# Shaping a nanobody against a bacterial cytochrome c

The target is a cytochrome c domain-containing protein from Rhodothalassium salexigens, and the sequence here may be just one domain of it. Its site combines helices and loops, presenting hydrophobic side chains, acidic residues and exposed backbone.

Target sequence: MKPRIMTTGLGLAAMIMAAMAGQDGLADARMTDQGGPVRAPETTFRQICTACHAERMAPDDMHARRTMAAPPMNLMSTLIRRKLGNDRQAFVDHVTGFTLAPTADRALAMPRAIRRFGLMPPIQEIDPTLTEADIEAVANWLYDHYDYEAERGALRDHERDHHRP

Starting nanobody: QVQLVETGGGLVQPGGSLKLSCAASGSIFDFLLMGWYRQAPGKQRELVATMIRDRIIKSEDSVKGRFTISRDNAKNTVYLQMNSLKPEDTAVYYCNALVRGPINTKYWGQGTQVTVSS

Folding the sequences together gives this model.
């Protein structure tokens, strides 16, 4: 059935675009489902990231050390910042991209950590409702959450404890 | 290889309860994530609930307060307790697991039918 009213056709095409979002030349990336509000990044960090990544290593808890699922986030964030020259945009781009699509060749973790923990899963396998914008917000929040200069000391102490003479 | 086997599905009246089980068979593995999905006829598969270790990560909003995910690590088994069942909960329920290894590998069960009908 073809529409026969030209003015209704223009309005109808706009209202049908969500249903026909496979059309060439249509930018359906602006659909409200994809552009909804960004989730609060601290909430996402605490609900999702800390399921595996301790916010900080518990120094005297041998059970926690043996049962860790992933590297502690204070050390991981600081290592990533150091490897990327302490540049916010580089940190955010790396964390966002790696979290959405982890691969071994893109990992910045120490080789020992990758052997022990494996690669993290793509974050959307954990929560399929997370968007790239949600993860970018978390990455920015992480960059600000840890005091880089203070955490560099903790990272050096951690590396010294695992350094071979 | 890991095999996941779901049990506990069936026919139940609205307001009733079922408990699904998903047992992993095979060698001992480090299960990083375990969860439940469902697929109703003519609909896309949707997440019901997942957990990492002992933490519940996500529960679908329509099942919050009614469905509870849990696991028994000694038996390599994840459960889904379903209470206050509604006709819209009718679906095939699939369990999945993410097994940690040199390459993390995701496994799916064959599914168990849950039918909620008056």
């Amino acid at each position: 059935m073809k529409p026969r009213i030209m003015t209704t056709g223009l309005g109808l095409a706009a209202m049908i675009m969500a249903a026909m979002a496979g059309q060439d030349g249509l930018a359906d990336a602006r659909m409200t489902d994809q552009g909804g509000p960004v989730r609060a990044p601290e909430t996402t960090f605490r609900q999702i990231c800390t399921a595996c990544h301790a916010e900080r290593m518990a120094p005297d808890d041998m059970h926690a050390r043996r049962t860790m699922a992933a590297p502690p986030m204070n050390l991981m964030s600081t290592l990533i910042r150091r490897k990327l020259g302490n540049d916010r945009q580089a940190f955010v781009d790396h964390v966002t991209g790696f979290t959405l699509a982890p691969t071994a060749d893109r990992a910045l973790a120490m080789p020992r950590a990758i052997r022990r923990f494996g690669l993290m899963p793509p974050i959307q396998e954990i929560d399929p409702t997370l968007t790239e914008a949600d993860i970018e917000a978390v990455a920015n929040w992480l960059y600000d959450h840890y005091d880089y200069e203070a955490e560099r000391g903790a990272l050096r102490d951690h590396e010294r404890d695992h350094h071979r003479p | 290889q890991v095999q996941l086997v779901e049990t506990g599905g069936g026919l139940v009246q609205p307001g009733g309860s079922l408990k699904l089980s998903c047992a992993a068979s095979g060698s001992i593995f480090d299960f990083l994530l375990m969860g439940w999905y469902r697929q109703a006829p003519g609909k896309q598969r949707e997440l019901v609930a997942t957990m990492i270790r002992d933490r519940i990560i996500k529960s679908e909003d329509s099942v919050k307060g009614r469905f509870t995910i849990s696991r028994d690590n000694a038996k390599n088994t994840v459960y889904l307790q379903m209470n206050s069942l509604k006709p819209e909960d009718t679906a095939v329920y699939y369990c999945n697991a993410l097994v940690r290894g040199p390459i993390n590998t995701k496994y799916w069960g064959q599914g168990t039918q849950v039918t909620v009908s008056s």

Every structure and binding verdict here comes from prediction, not measurement. Residues are numbered sequentially along each chain, rather than by an antibody scheme. Each step makes one or two replacements in the best design so far, within the binder's recognition loops, CDR1, CDR2 and CDR3.

## Around the target's Pro121 and Cys52

Q: What does L98P, in CDR3, do in step 1?

A: Predicted affinity decreases sharply. The binder's Leu98 rests against the target's Pro121, whereas the proline variant has no reliable modelled placement. Proline has a shorter reach and restricts the backbone, so it may both remove the contact and distort the loop. The starting design stays.

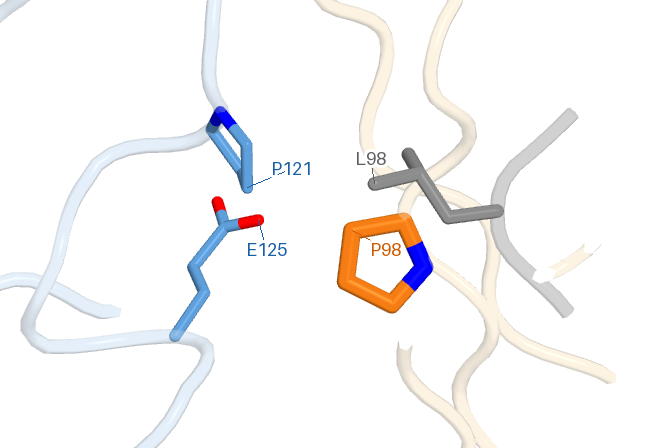
L98P near the target's Pro121 and Glu125, with the old side chain in gray, the new one in orange and target residues in blue. In every panel, a dashed line is a polar contact in that particular model; the discussion ignores those that don't recur across predictions.

Q: Step 2 changes two CDR2 neighbours. How does I52L/R53L fare?

A: Predicted binding is improved, and both replacements carry forward. The binder's Leu52 keeps the isoleucine's contacts with the target's Ala51, Cys52 and Ile126. Next door, Arg53 lay against the target's Ala69, while Leu53 meets the target's Cys52.

The binder also shifts. Its Arg55 gains a hydrogen bond to the target's Gln47 backbone and its Asn104 reaches the target's Pro121, while its Leu33 and Lys58 loosen their contacts. Better hydrophobic cover around the cysteine is a plausible explanation, though neither replacement can take the credit alone.

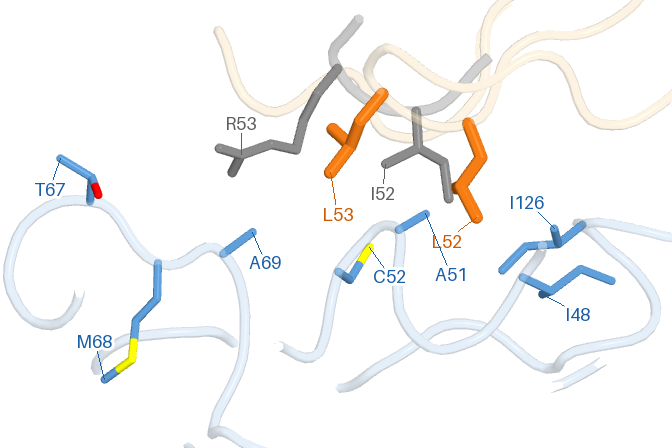
I52L/R53L among the target's Ala51, Cys52, Ala69 and Ile126.

Q: What happens in step 3 with L33G/I57W, spanning CDR1 and CDR2?

A: The pair is predicted to be very harmful and is dropped. The binder's Leu33 only grazes the target's Glu125 and Ile126, and its Ile57 sits against the target's Ile48. The variant yields no convincing complex. Glycine might loosen CDR1, tryptophan might crowd the target's helix, or both.

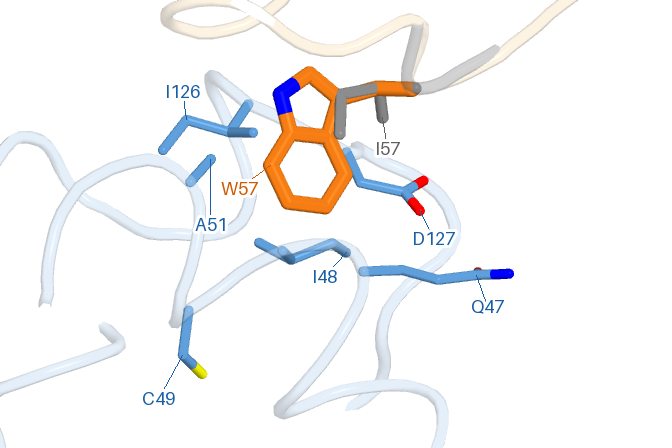
I57W laid onto the earlier design's pose, near the target's Gln47, Ile48 and Ile126.

Q: Step 4 swaps a CDR2 leucine for its isomer. What comes of L53I?

A: Predicted binding is greatly reduced, so leucine stays. The binder's Leu53 contacts the target's Cys52, but with isoleucine no dependable arrangement emerges. Hydrophobicity alone seems insufficient. Isoleucine branches right beside the backbone, unlike leucine or the original arginine, and that shape may not fit here.

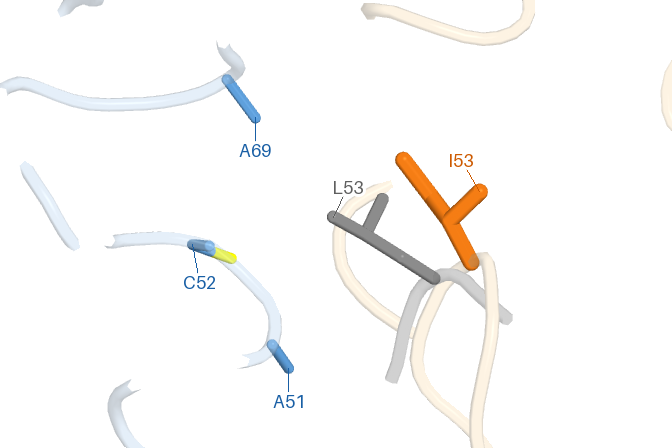
L53I laid onto the earlier design's pose, beside the target's Ala51, Cys52 and Ala69.

Q: How does L52W/R100A, in CDR2 and CDR3, perform in step 5?

A: Predicted affinity decreases steeply, and neither replacement is kept. The binder's Leu52 nestles among the target's Ala51, Cys52 and Ile126, while its Arg100 hydrogen-bonds to the target's backbone at Ala69 and Phe117. The variant cannot be placed with confidence. Excess bulk from tryptophan and the loss of arginine's polar reach are both possible causes.

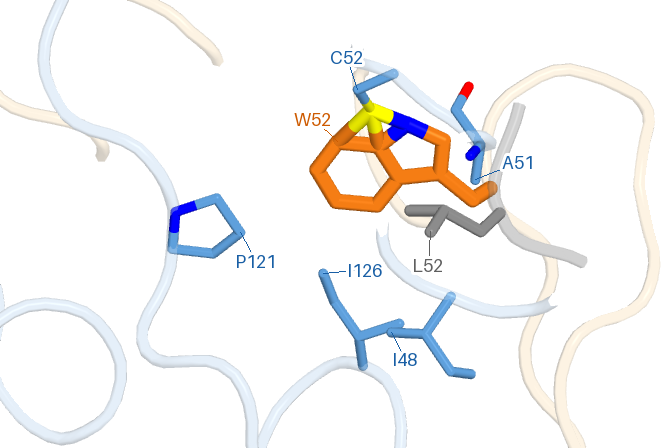
L52W among the target's Ile48, Ala51, Cys52 and Ile126.

## The target's stretch from Phe117 to Ile126

Q: Step 6 brings L33V/K106R to CDR1 and CDR3. What is the effect?

A: Predicted binding is essentially unchanged. Both original side chains only brush the target. The binder's Val33 now settles against the target's Ile126, and its Arg106 forms a salt bridge and a backbone hydrogen bond with the target's Glu125. CDR2 gains some packing too. These contacts do not explain the flat result, and the pair is not adopted.

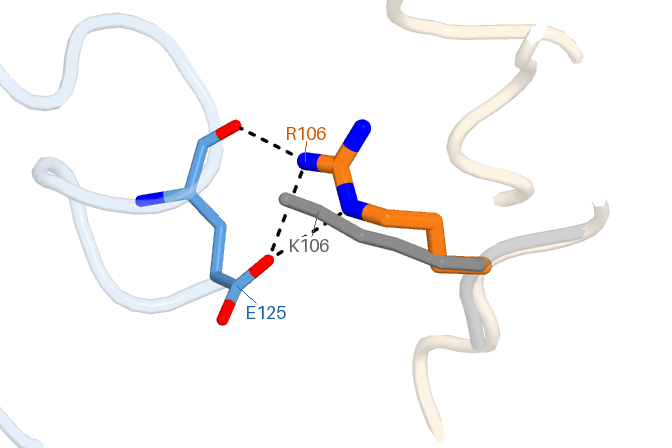
K106R beside the target's Glu125, with the old binder laid onto the new pose.

Q: And L32Y/N104V, in the same two loops, in step 7?

A: This pair is predicted to be harmless but offers no clear gain, so it is left behind. The binder's Leu32 and Asn104 both contact the target's Pro121. Their replacements also cover the target's Leu119, and the tyrosine hydrogen-bonds to the target's backbone at Phe117 and Leu119. As the binder shifts, it gains packing on the target's Ile126, but its Leu98 leaves the target's Pro121. Gains and losses may cancel.

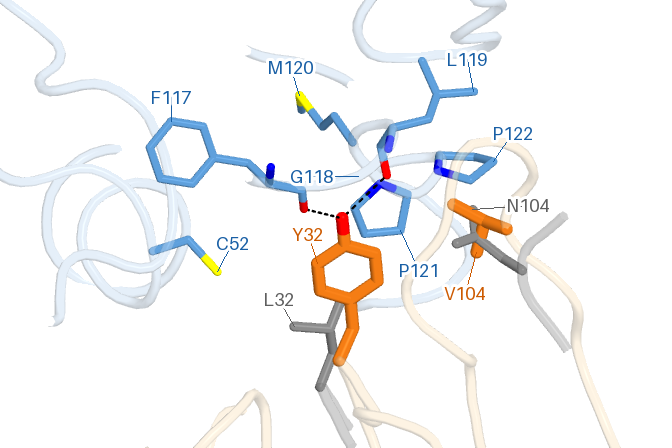
L32Y/N104V along the target's Phe117, Leu119 and Pro121.

## CDR2 and the target's helix from Arg46 to Cys52

Q: Step 8 puts an aromatic ring into CDR2. What does L52F do?

A: A large decrease in predicted affinity follows, and leucine remains. Where the binder's Leu52 fits between the target's Ala51, Cys52 and Ile126, phenylalanine gives no credible docking. Taken with the tryptophan in step 5, this suggests a space that accepts leucine or isoleucine but is too tight for a ring.

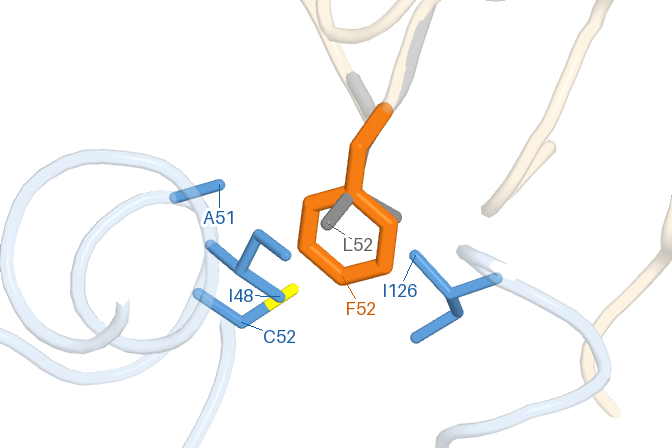
L52F laid onto the earlier design's pose, among the target's Ile48, Ala51, Cys52 and Ile126.

Q: What follows in step 9 from R55D/R100S, in CDR2 and CDR3?

A: Predicted binding is much reduced, and both arginines stay. The binder's Arg55 hydrogen-bonds to the target's Thr50 and to the backbone of the target's Arg46 and Gln47, while leaning on the target's Ala51. The variant has no trustworthy placement. Aspartate is short and cannot donate such bonds, but serine may also forfeit the backbone bonds of the binder's Arg100, so the cause is unresolved.

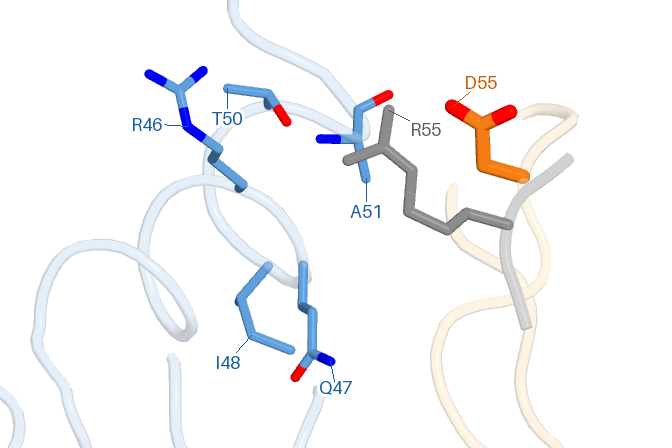
R55D facing the target's Arg46, Gln47, Thr50 and Ala51.

Q: Step 10 changes that CDR2 position alone. How does R55M fare?

A: It is predicted to be highly harmful and is discarded. Methionine is long and flexible, yet it cannot reproduce arginine's hydrogen bonds to the target's Arg46, Gln47 and Thr50, and no well-defined complex results. The likely lesson is that this helix needs arginine's charged, hydrogen-donating tip.

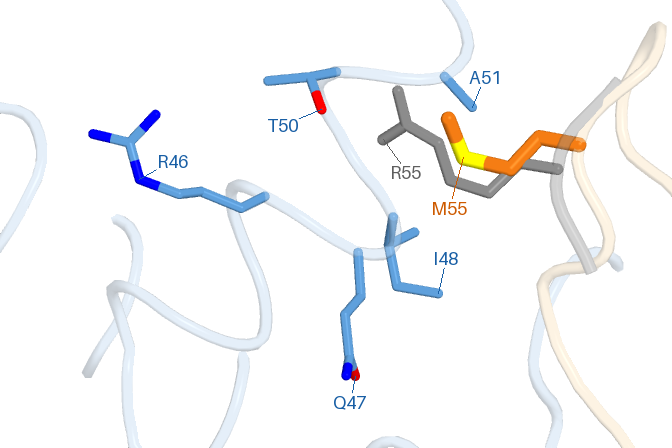
R55M next to the target's Arg46, Gln47, Thr50 and Ala51.

Q: Where does L53G/I56P, both in CDR2, take step 11?

A: Predicted affinity decreases heavily, so the pair is set aside. The binder's Leu53 covers the target's Cys52, while its Ile56 has no lasting contact. After the replacements, the binder's position is uncertain. Glycine removes a packing side chain, and either glycine or proline could reshape the loop.

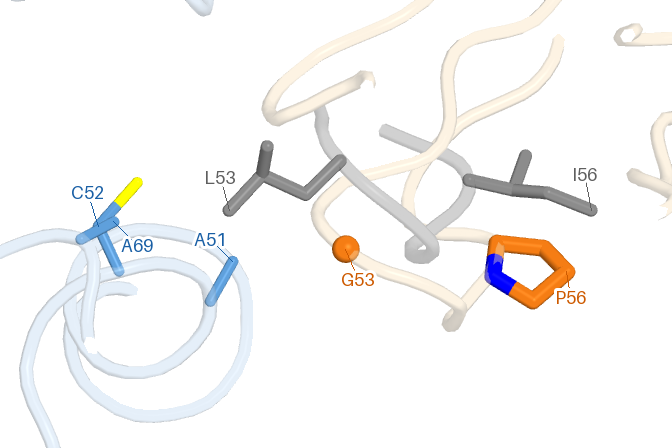
L53G/I56P with the target's Ala51, Cys52 and Ala69.

## The far end of CDR2 and the neighbouring loops

Q: Step 12 alters charges in CDR1 and CDR2. What does L33R/K58E bring?

A: Predicted binding is severely reduced, and the pair is rejected. The binder's Leu33 skims the target's Glu125 and Ile126, and its Lys58 skims the target's Asp127 and Thr129. The variant finds no reliable fit. Glutamate may be repelled by the aspartate, or arginine may sit poorly beside the isoleucine.

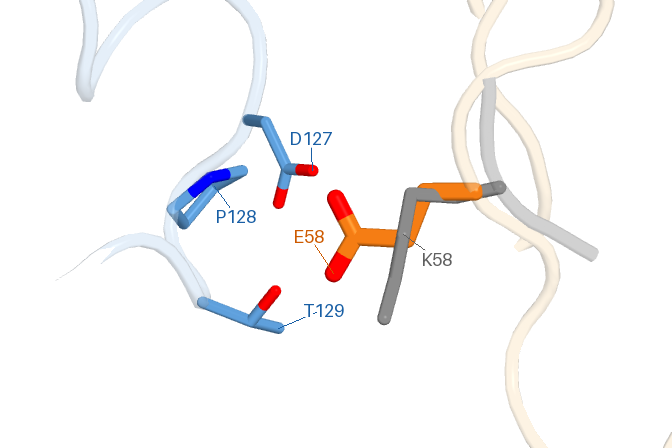
K58E near the target's Asp127, Pro128 and Thr129.

Q: What about I57T, in CDR2, for step 13?

A: Predicted affinity decreases, and isoleucine is retained. The binder's Ile57 presses against the target's Ile48, whereas Thr57, in a shifted complex, makes only glancing contact with the target's Ile126. Threonine is similarly branched but smaller and more polar, so it probably covers this hydrophobic patch less well.

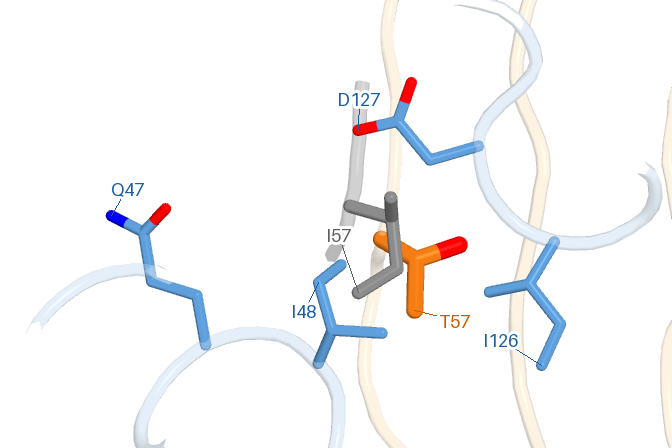
I57T beside the target's Gln47, Ile48, Ile126 and Asp127.

Q: Step 14 places tyrosines in CDR2 and CDR3. How does I57Y/R100Y do?

A: The combination is predicted to be strongly harmful and goes no further. Beforehand, the binder's Ile57 meets the target's Ile48 and its Arg100 bonds to the target's backbone. Afterwards, the complex is too uncertain to assign contacts. As in step 3, a ring at binder position 57 may be too large, but again a second replacement clouds the answer.

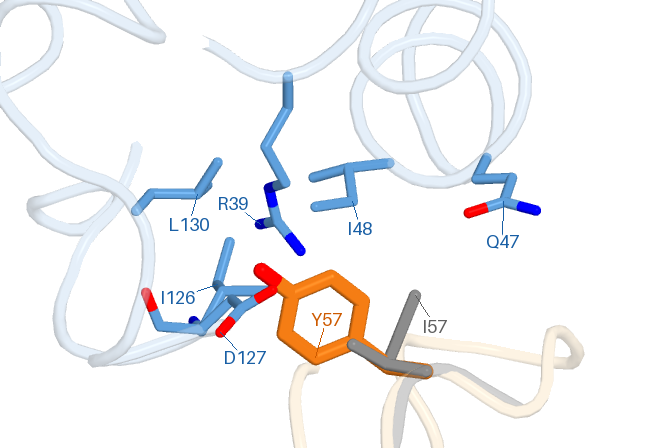
I57Y laid onto the earlier design's pose, near the target's Gln47, Ile48, Ile126 and Asp127.

Q: What does I56V, in CDR2, change in step 15?

A: Predicted affinity holds about level, and the best design so far stands. Neither isoleucine nor valine keeps in touch with the target here, which probably explains the tolerance. The binder's neighbouring Ile57 picks up a contact with the target's Ile126, without evident benefit.

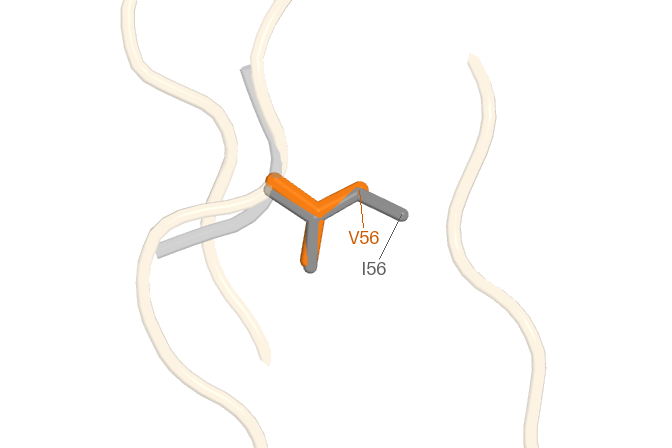
I56V, with no target residue close enough to be drawn.

Q: Step 16 tries K58Y at the end of CDR2. What is the result?

A: Predicted affinity increases, making this the best design so far. The binder's Lys58 hardly reaches the target's Asp127 and Thr129, whereas Tyr58 lies against both and against Pro128 between them. A broad ring plausibly suits this proline-containing loop better than a flexible lysine does.

Elsewhere, the binder's Leu33 closes onto the target's Glu125 and Ile126, and its framework Leu47 meets the target's Pro128. In exchange, its Arg100 loses the hydrogen bond to the target's Ala69, and its Asn104 comes off the target's Pro121.

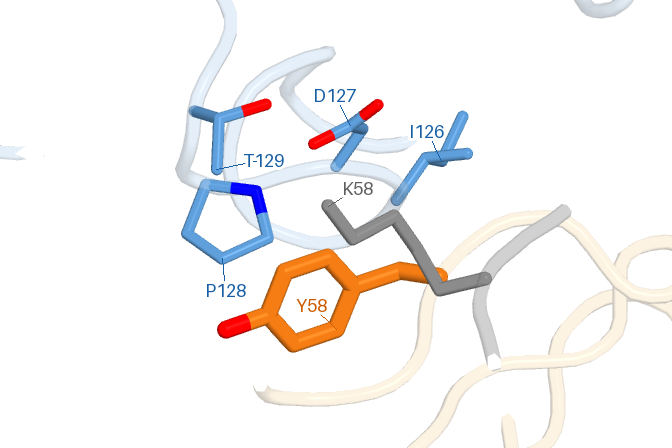
K58Y alongside the target's Ile126, Asp127, Pro128 and Thr129.

Q: How does R100Y, in CDR3, fare on its own in step 17?

A: Predicted binding is reduced by a wide margin, so arginine stays. The binder's Arg100 now touches the target's Met68 and Ala69 only lightly, and Tyr100 has similarly faint contact with the target's Ala69 and Phe117. The contacts do not explain so large a loss.

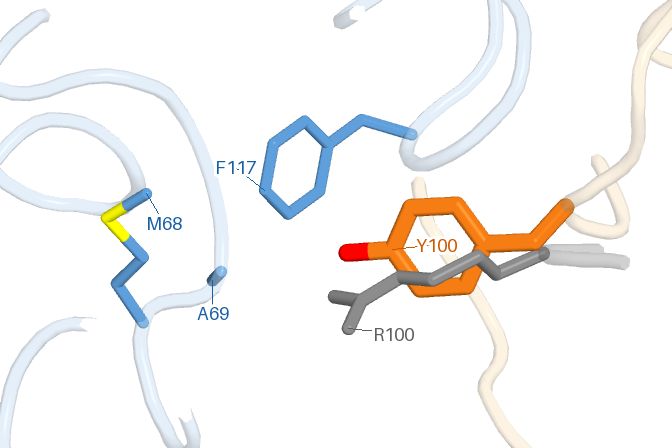
R100Y near the target's Met68, Ala69 and Phe117.

## The interface as a whole

The overall best design carries I52L/R53L/K58Y, from steps 2 and 16. Its predicted binding is greatly improved over the start, although confidence in the modelled interface is only moderate.

Final nanobody: QVQLVETGGGLVQPGGSLKLSCAASGSIFDFLLMGWYRQAPGKQRELVATMLLDRIIYSEDSVKGRFTISRDNAKNTVYLQMNSLKPEDTAVYYCNALVRGPINTKYWGQGTQVTVSS

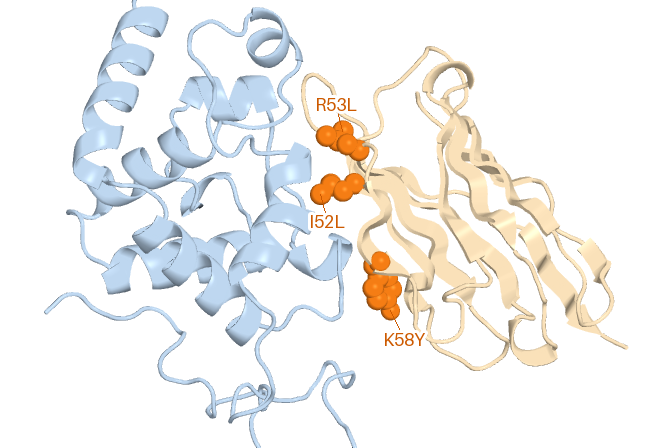
The whole final complex, with the target in pale blue, the binder in pale orange and the side chains changed by I52L/R53L/K58Y as orange spheres.

What does this target want from a binder? The predictions favor a CDR2 that lays medium-sized aliphatic side chains over the target's Ile48, Ala51, Cys52 and Ile126, with leucines at binder positions 52 and 53 and isoleucine at 57. Flanking this patch, they favor the binder's Arg55 for hydrogen bonds to the target's helix and its Tyr58 for covering the loop around the target's Pro128.

In support, the binder's Leu33 and Leu98 rest on the target's Pro121, and its Leu47 on the target's Pro128. Its Thr50 and Asn104 hydrogen-bond to the target's backbone, and its Lys106 pairs with the target's Glu125. The predictions also favor keeping the binder's Arg100, despite its sparse final contacts. Binder positions 32, 33, 56, 104 and 106 accept some replacements, but the extra contacts that follow bring no clear predicted gain.

In the binder, the predictions argue against aromatic rings at 52, isoleucine at 53, losing the arginine at 55, threonine at 57, proline at 98 and tyrosine at 100. Less certainly, since they appear only in pairs, they also disfavor large rings at 57, glutamate at 58, glycine or arginine at 33, glycine at 53 and proline at 56.